The surface this antibody Fv covers on precorrin-2 dehydrogenase from Pseudomonadota is a short helix, the loops at either end of it and the neighbouring strands. All structures and changes in binding here come from computation, and none has been measured.

Target sequence: MDHLPIFCQLRDRDCLIVGGGDVAERKARLLLEAGARLTVNALTFIPQFTVWANEGMLTLVEGPFDETLLDSCWLAIAGRSQPLTTIPSGDRSH

Starting heavy and light chains: VH: QVHLQQSGAELLRPGTSVKMSCKASGYTSKYTYIGWTKQRPGHGLEWIGDIDPEYGYTNYNEKFKGKATLTADKSSSTAYMQFSSLTSEDSAIYYCARKYVAVGKGPIYDYWGQGTSVTVSS VL: DIILTQDELSNPVTSGESVSISCRSSKSVEGKGGRQLLNWFLQRPGQSPQLLIYLASNRYSGVSDRFSGSGSGTDFTLEISRVKAEDVGVYYCQQSLGGLVTFGGGTKLEIK

Predicted complex (target, then binder):
């Protein structure tokens, strides 16, 4: 058994998700249900995130991973299927 | 730079309908809504609704459900508002405004069109 | 059903003085995570509204530091220091809780 289950009190705690896809959406839904103060940072977001942001349920930060967001959070979660071992480049010419 | 250009003034008869436009430029429509407000002469601002021009999601003030119809054409970056069954109470200036939801601090209405004047005469 | 109430200013303001504009909400405008979903706008005569303050206390880019916002829950205040002729117009508070927007009735600022 290589997992340790924990109980987290997240109500009104600052939480960060890095990623804006389907995995991030499922994690965001759980954190919102727990009452977390949620910020989501990603290069792109699936539509559900814009609905939540418009409703005032969470805050979106469009762009590459911004490490300064870690300075104000209790918990940071990877919103992808693989570990957060590399940070996407911030240079996005379009 | 962000710019919202609204269609020109309308003079209409009661019982008819009107469709006004709001053409957006200077930004991509991702993570935005176009909101619409009404301002009668001598009155304040009254929110009608908004639309996500990318995905078509709409929110309406309950007062305007059935009266206003919001649509958008992503390919031309243009949002539309149609009012039906016009009365003299619909005479007003109608503004569109961009709401950006990915600013990092919450949604803001940061850019406004110049307004479309609608006059409903007898 | 959130109603925003703004009081009228009783008299025109003397140029160079400070003024406070109030906005009272019928229900809390605090969103998830404690954010105060209340904004302030100025509409100068003959112009479109322009954003001044968002989330109760944050000045929008390019807005003079003579403007400041404060408050939480149901009671909010916009402060304008050293009032200038360019500040003449109508000030509106606006809330967006749940993606449904309402505006206050407006507070007219005049200079004598």
């Amino acid at each position: 058994m290589d997992h340790l289950p924990i109980f987290c009190q997240l109500r009104d705690r600052d939480c960060l998700i890095v990623g804006g896809g389907d995995v991030a959406e499922r994690k965001a839904r759980l954190l919102l249900e727990a009452g977390a103060r949620l910020t989501v940072n990603a290069l792109t977001f699936i539509p559900q995130f814009t609905v939540w942001a418009n409703e005032g349920m969470l805050t979106l930060v469009e762009g590459p991973f911004d490490e300064t967001l870690l300075d104000s959070c209790w918990l940071a979660i990877a919103g992808r299927s693989q570990p957060l071992t590399t940070i996407p480049s911030g240079d996005r010419s379009h | 730079q962000v710019h919202l250009q609204q269609s020109g003034a309308e003079l209409l008869r009661p019982g008819t309908s009107v469709k006004m436009s709001c053409k957006a430029s200077g930004y991509t429509s991702k993570y935005t809504y176009i909101g619409w407000t009404k301002q009668r002469p001598g009155h304040g601002l009254e929110w009608i609704g908004d639309i996500d021009p990318e995905y078509g999601y709409t929110n309406y003030n309950e007062k305007f459900k059935g009266k206003a119809t919001l649509t958008a054409d992503k390919s031309s970056s243009t949002a539309y508002m149609q009012f039906s069954s016009l009365t003299s109470e619909d005479s007003a200036i109608y503004y569109c405004a961009r709401k950006y939801v990915a600013v990092g601090k919450g949604p803001i209405y940061d850019y406004w069109g110049q307004g479309t004047s609608v006059t409903v005469s007898s | 059903d959130i109603i925003l109430t703004q009081d009228e200013l009783s008299n025109p303001v003397t140029s160079g003085e400070s003024v406070s504009i109030s906005c009272r909400s019928s229900k809390s405008v605090e969103g998830k995570g404690g954010r105060q979903l209340l904004n302030w706008f100025l509409q100068r005569p003959g112009q479109s509204p322009q954003l001044l303050i968002y989330l109760a206390s944050n000045r929008y880019s390019g807005v003079s530091d003579r403007f400041s916002g404060s408050g939480s829950g149901t009671d909010f205040t916009l402060e304008i220091s050293r009032v200038k002729a360019e500040d003449v117009g109508v000030y509106y508070c606006q809330q967006s809780l749940g993606g449904l927007v309402t505006f206050g009735g407006g507070t007219k600022l005049e200079i004598k």

Numbering is sequential along each chain, with no antibody scheme applied. At the start, the heavy-chain loops lie over the target from Thr44 to Asn54 and reach its Leu60 and Glu62. The light chain meets the target's Arg37 and the stretch from Glu55 to Thr59.

The short version for heavy-chain p.Val101Ile/p.Pro107Tyr: likely much worse binding. In CDR-H3, Val101 rests against the target's Thr50, Ala53 and Asn54, and Pro107 grazes the last two. The mutant cannot be placed reliably. Larger side chains may crowd the helix, though neither is tested alone.

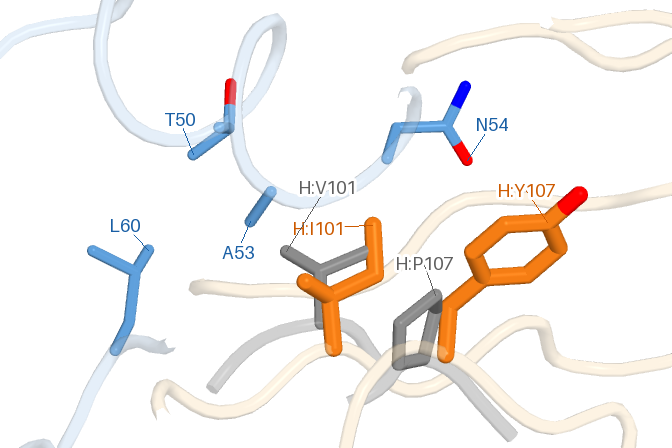
Heavy-chain p.Val101Ile/p.Pro107Tyr laid onto the earlier pose near target Thr50, Ala53 and Asn54, with old side chains gray, new ones orange and target residues blue. Here and below, any dashes link polar atoms that lie close in one sampled model; only those that persist from model to model count as bonds in the text.

I'd call light-chain p.Gly31Ser/p.Arg35Asn neutral for predicted binding. In CDR-L1, Ser31 turns a faint contact with target Gly56 into a hydrogen bond to its backbone, while Asn35 gives up the arginine's bond to target Thr59. The changes may cancel, and the starting design remains the running best.

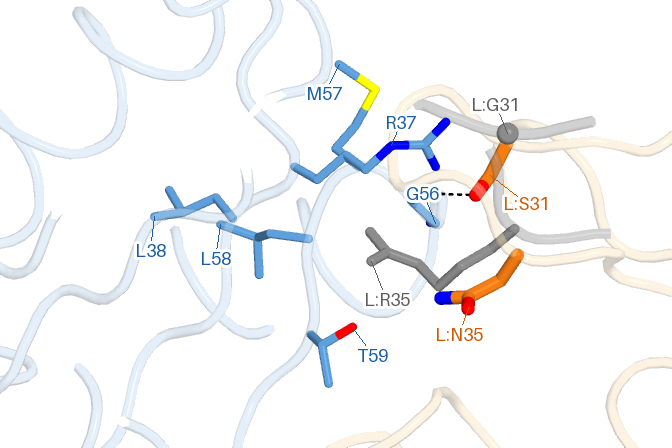
Light-chain p.Gly31Ser/p.Arg35Asn beside target Gly56 and Thr59.

Heavy-chain p.Ala102Met with light-chain p.Gly31Asp makes predicted binding weaker. Ala102 touches target Leu60, and methionine extends to Phe45 and Glu62 as well, while Asp31 settles against target Gly56. However, heavy-chain Tyr100 loses its hydrogen bond to target Glu62, and heavy-chain Gly104 its backbone bond to target Leu60. The added bulk may push CDR-H3 off the strand.

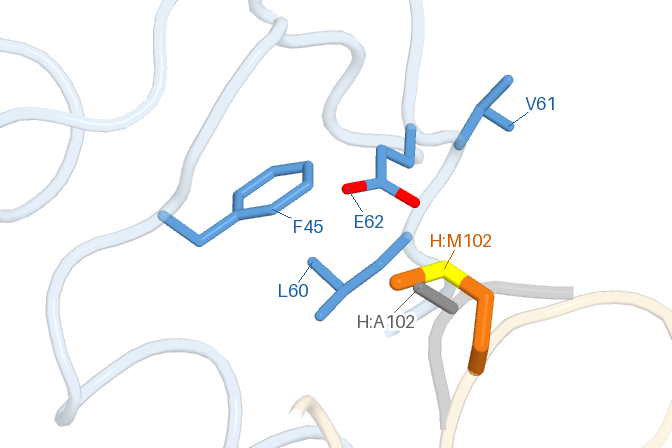
Heavy-chain p.Ala102Met among target Phe45, Leu60 and Glu62.

Heavy-chain variant p.Ala102Asn/p.Gly104Asp, modelled against the target: a large loss in affinity. Both original residues meet target Leu60, Gly104 through its backbone, and the mutant has no dependable placement. Polar groups may be costly to bury along this partly hydrophobic strand.

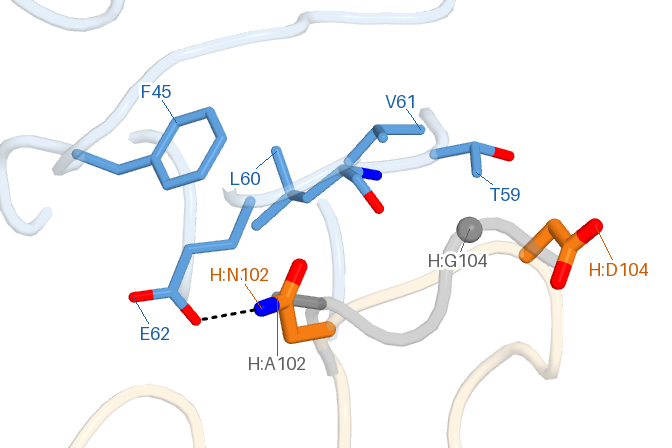
Heavy-chain p.Ala102Asn/p.Gly104Asp near target Thr59, Leu60, Val61 and Glu62.

For the binder carrying heavy-chain p.Lys99Leu/p.Ala102Trp, the predicted association is strongly disfavored relative to the running best. Leucine cannot replace the hydrogen bond from Lys99 to target Asn54, and tryptophan may not fit where alanine meets target Leu60. No trustworthy complex emerges to separate these explanations.

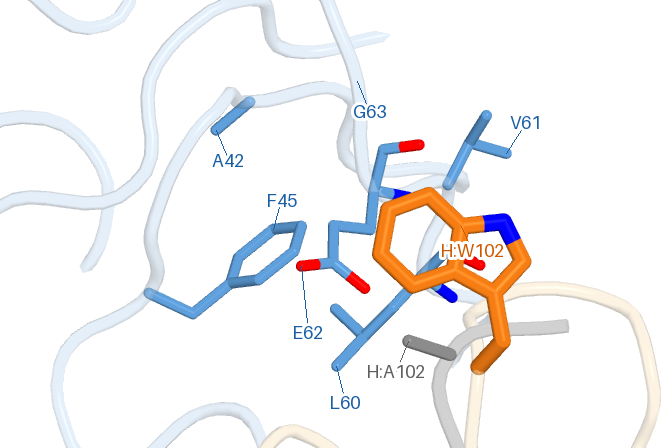
Heavy-chain p.Ala102Trp laid onto the earlier pose near target Phe45, Leu60 and Glu62.

The short version for heavy-chain p.Gly104Leu with light-chain p.Gly33Pro: likely better binding. Leu104 lies against target Thr59 and Val61, and the backbone bond to target Leu60 passes from position 104 to heavy-chain Val103. Pro33 trades a backbone hydrogen bond to target Arg37 for side-chain packing. Light-chain Lys32 leaves target Met57 for Arg37 and the Leu38 backbone, while light-chain Arg35 releases target Thr59. Better coverage of the strands plausibly explains the gain, and both mutations enter the running best.

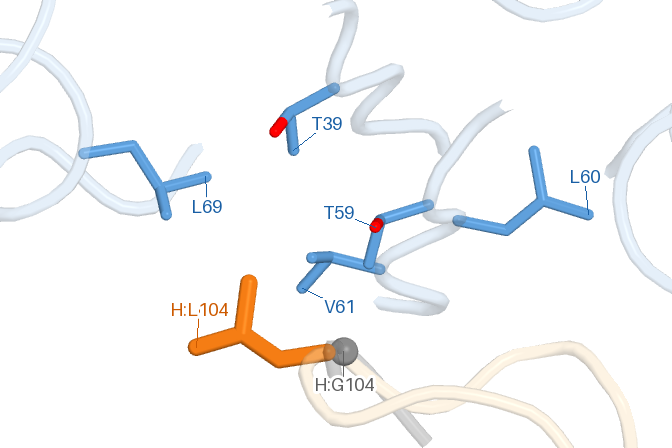
Heavy-chain p.Gly104Leu beside target Thr59, Val61 and Leu69.

I'd call heavy-chain p.Tyr57Asn with light-chain p.Pro33Leu a loser for predicted binding. In CDR-H2, Tyr57 covers target Pro47 and Val51, whereas asparagine only brushes Val51. Leu33 keeps target Arg37 and adds Met57 and Leu58, but light-chain Lys32 loses its hydrogen bonds to target Leu38 and Thr39. Proline may have been holding CDR-L1 in a useful shape.

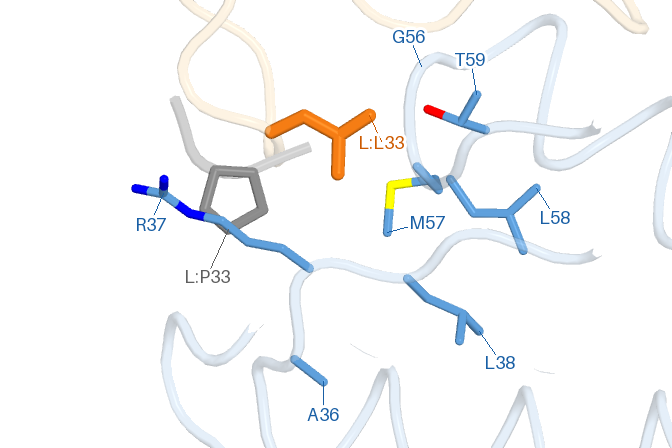
Light-chain p.Pro33Leu near target Arg37, Met57 and Leu58.

Heavy-chain p.Tyr57Glu/p.Val103Lys makes predicted binding stronger. Glu57 also gives up the ring's contacts and only skims target Val51, so that tyrosine appears dispensable. Lys103 keeps valine's backbone bond to target Leu60. Heavy-chain Ala102 regains contact with target Leu60, and light-chain Pro33 adds target Ala36. Neither new charge finds a partner, so the contacts explain little of the gain. Both mutations are carried forward.

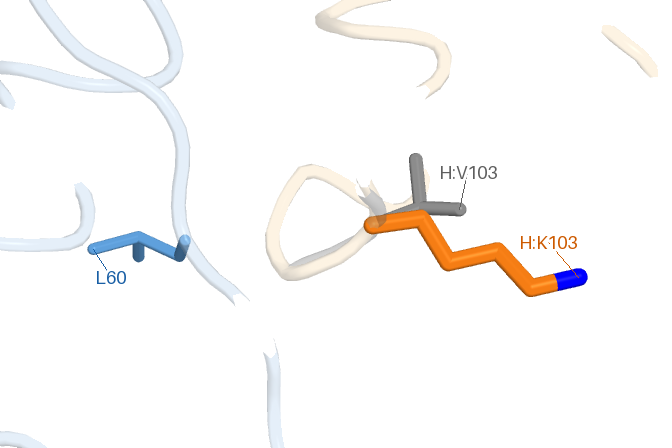
Heavy-chain p.Val103Lys beside target Leu60.

The variant with heavy-chain p.Tyr33Thr and light-chain p.Pro33Ala, modelled against the target: a large loss in affinity. In CDR-H1, Tyr33 spans target Thr50 and Asn54, but the shorter threonine makes no lasting contact. Light-chain Ala33 moves from target Ala36 and Arg37 to Gly56 and Leu58, and light-chain Lys32 loses its bond to target Thr39. A new salt bridge from light-chain Glu30 to target Arg37 apparently cannot compensate.

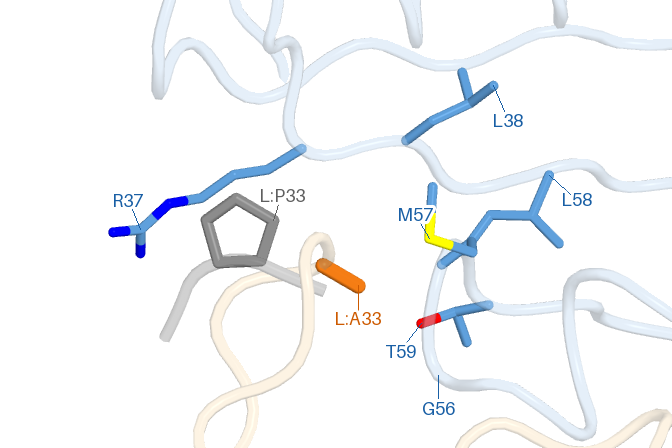
Light-chain p.Pro33Ala near target Arg37, Gly56 and Leu58, with the old binder laid onto the new pose.

For the binder carrying heavy-chain p.Tyr33Thr/p.Pro107Ser, the predicted association falls far below that of the running best. Both original rings lean on target Asn54, and without them the mutant's position is uncertain. This second poor result with Thr33 suggests the tyrosine matters, though it again has a companion mutation.

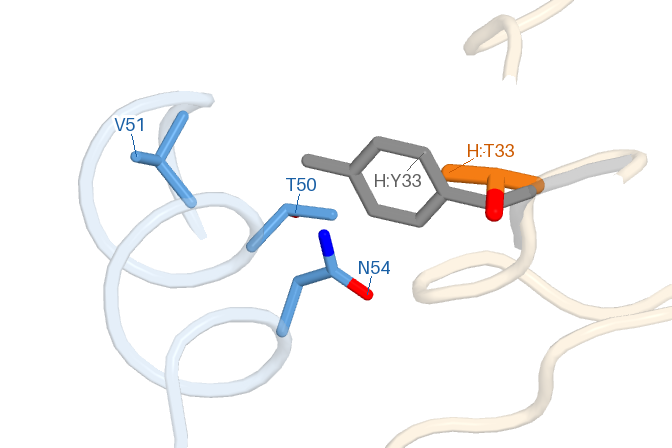
Heavy-chain p.Tyr33Thr laid onto the earlier pose by target Thr50, Val51 and Asn54.

The short version for heavy-chain p.Glu57Ser/p.Pro107Ala: likely much worse binding. Ser57 loses the slight touch on target Val51. Ala107 still meets target Asn54 and adds a backbone hydrogen bond, but the binder shifts, parting heavy-chain Tyr31 from target Phe45 and heavy-chain Tyr33 from target Asn54. Every mutant replacing Pro107 has fared badly, so its rigidity may set the shape of CDR-H3.

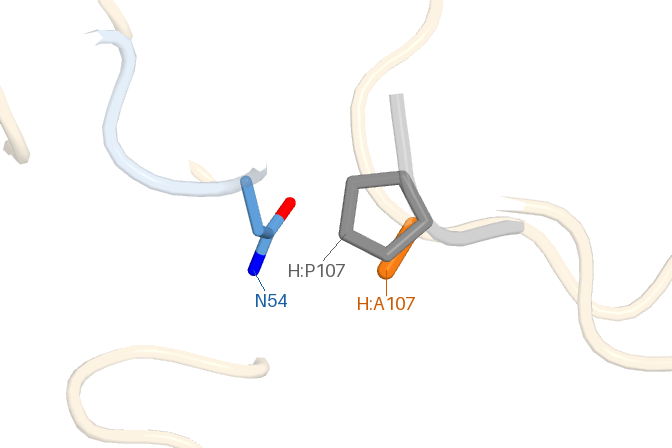
Heavy-chain p.Pro107Ala at target Asn54, with the old binder laid onto the new pose.

I'd call heavy-chain p.Asp52Leu a winner for predicted binding. In CDR-H2, aspartate hardly reaches target Thr50, whereas leucine sits against it, probably offering the threonine's methyl group a better neighbour than a carboxylate. Heavy-chain Tyr31 also closes on that threonine, heavy-chain Tyr33 switches to bonding with its backbone, and heavy-chain Ser29 gains a hydrogen bond to target Glu62. This lone mutation earns the credit and joins the running best.

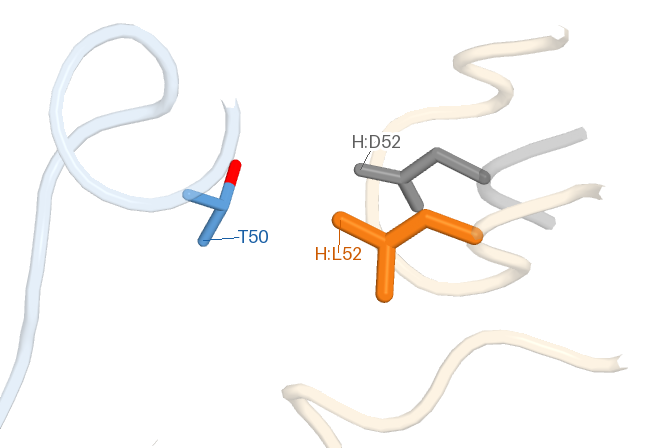
Heavy-chain p.Asp52Leu beside target Thr50.

Heavy-chain p.Thr32Pro with light-chain p.Lys32Arg makes predicted binding weaker. Heavy-chain position 32 has no persistent target contact either way. Light-chain Arg32 keeps the lysine's hydrogen bonds to target Leu38, Thr39, Gly56 and Thr59, but brings its positive charge close to target Arg37. Heavy-chain Tyr55 also slips off target Thr50. Charge repulsion or a proline-distorted CDR-H1 could be responsible.

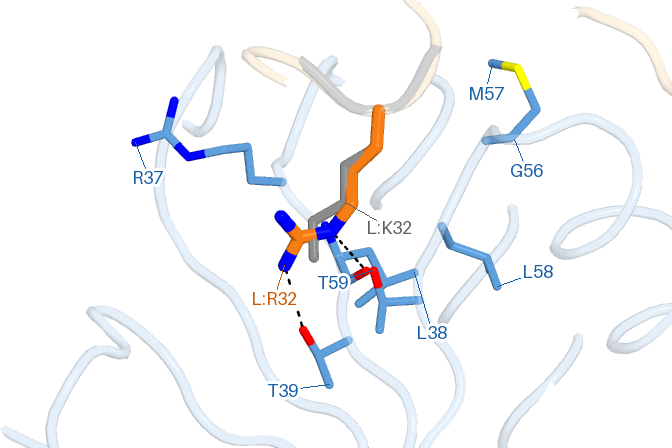
Light-chain p.Lys32Arg near target Arg37, Leu38, Thr39 and Thr59.

Light-chain variant p.Ser96Gln, modelled against the target: no real change in affinity. Both side chains at this CDR-L3 position only skirt target Asn54 and Glu55, so the longer amide seems to find nothing new. The running best keeps serine.

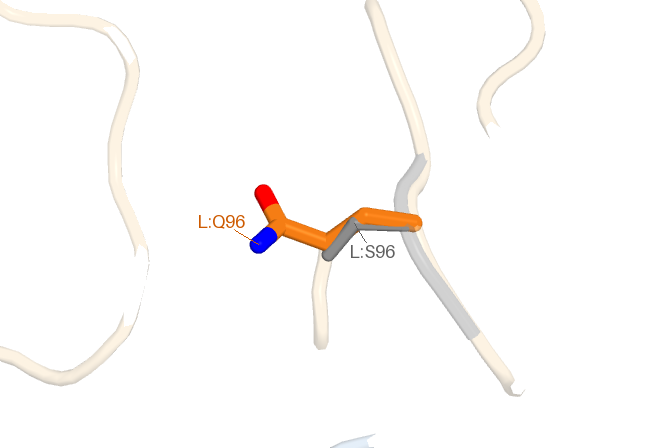
Light-chain p.Ser96Gln, with no target residue close enough to be drawn.

For the binder carrying heavy-chain p.Lys30Arg and light-chain p.Leu97Val, the predicted association is on par with the running best. Arg30 grazes target Thr44 just as lysine does. Val97 keeps a faint contact with target Glu55 and drops one with Met57, while light-chain Lys32 eases off target Arg37. These conservative swaps look peripheral, and neither is kept.

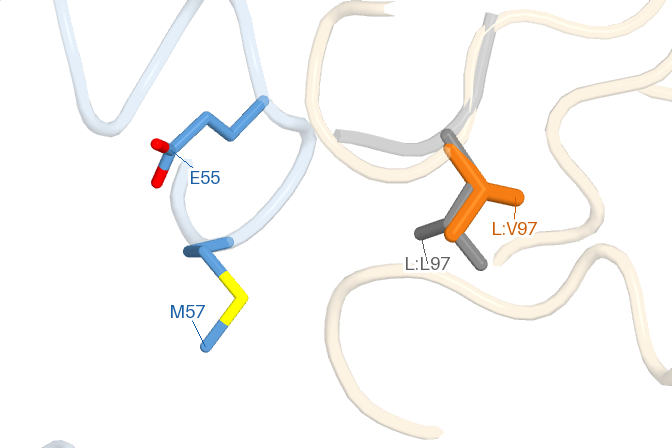
Light-chain p.Leu97Val near target Glu55 and Met57.

The short version for heavy-chain p.Tyr31Phe: likely worse binding. The ring still lies against target Thr44, Phe45, Thr50 and Glu62, but without the hydroxyl it cannot bond to the Phe45 backbone. Heavy-chain Tyr33 and Tyr55 also lose their hold on target Thr50, suggesting that the hydroxyl helps seat the surrounding loops. Tyrosine stays.

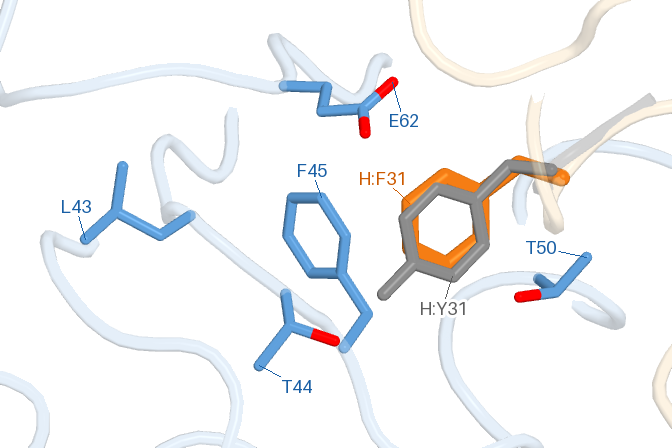
Heavy-chain p.Tyr31Phe among target Thr44, Phe45, Thr50 and Glu62.

The best design overall carries heavy-chain p.Asp52Leu/p.Tyr57Glu/p.Val103Lys/p.Gly104Leu and light-chain p.Gly33Pro. It is predicted to bind far better than the start, with a confidently modelled interface.

Final sequences: VH: QVHLQQSGAELLRPGTSVKMSCKASGYTSKYTYIGWTKQRPGHGLEWIGDILPEYGETNYNEKFKGKATLTADKSSSTAYMQFSSLTSEDSAIYYCARKYVAKLKGPIYDYWGQGTSVTVSS VL: DIILTQDELSNPVTSGESVSISCRSSKSVEGKPGRQLLNWFLQRPGQSPQLLIYLASNRYSGVSDRFSGSGSGTDFTLEISRVKAEDVGVYYCQQSLGGLVTFGGGTKLEIK

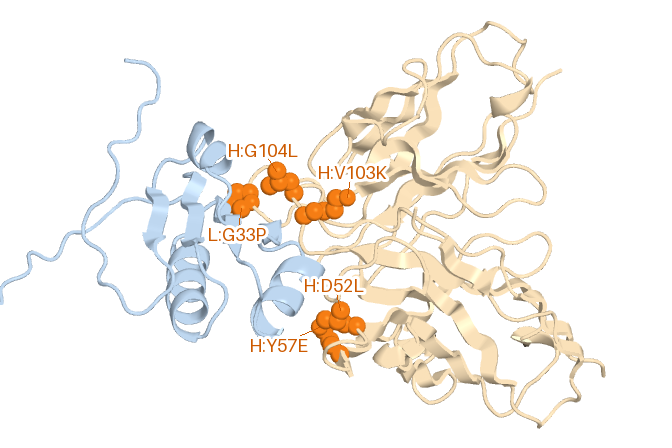
The whole final complex, with the target pale blue, the binder pale orange and side chains that differ from the start as orange spheres.

Along the target's helix and the loop before it, the predictions favor tyrosine at heavy-chain 31, with its hydroxyl on the target Phe45 backbone, and a nonpolar leucine at heavy-chain 52 against target Thr50. These are the preferences that single mutations isolate. Paired mutations support keeping heavy-chain Tyr33, Lys99, Val101 and Pro107 around target Asn54.

Along the strands, the predictions favor backbone pairing of CDR-H3 with target Leu60 and Glu62, a small side chain at heavy-chain 102, and a hydrophobic one at 104 against target Thr59, Val61 and Leu69. On the light chain, they favor Pro33 against target Ala36 and Arg37, with Lys32 supplying hydrogen bonds nearby. Heavy-chain 30 and light-chain 96 and 97 seem tolerant of modest changes, and heavy-chain 57 needs no ring.

The changes to avoid, on these predictions, are removing the heavy-chain Tyr31 hydroxyl and, less certainly, shortening heavy-chain Tyr33, enlarging heavy-chain Ala102, replacing heavy-chain Pro107 or light-chain Pro33, and crowding positive charge against target Arg37.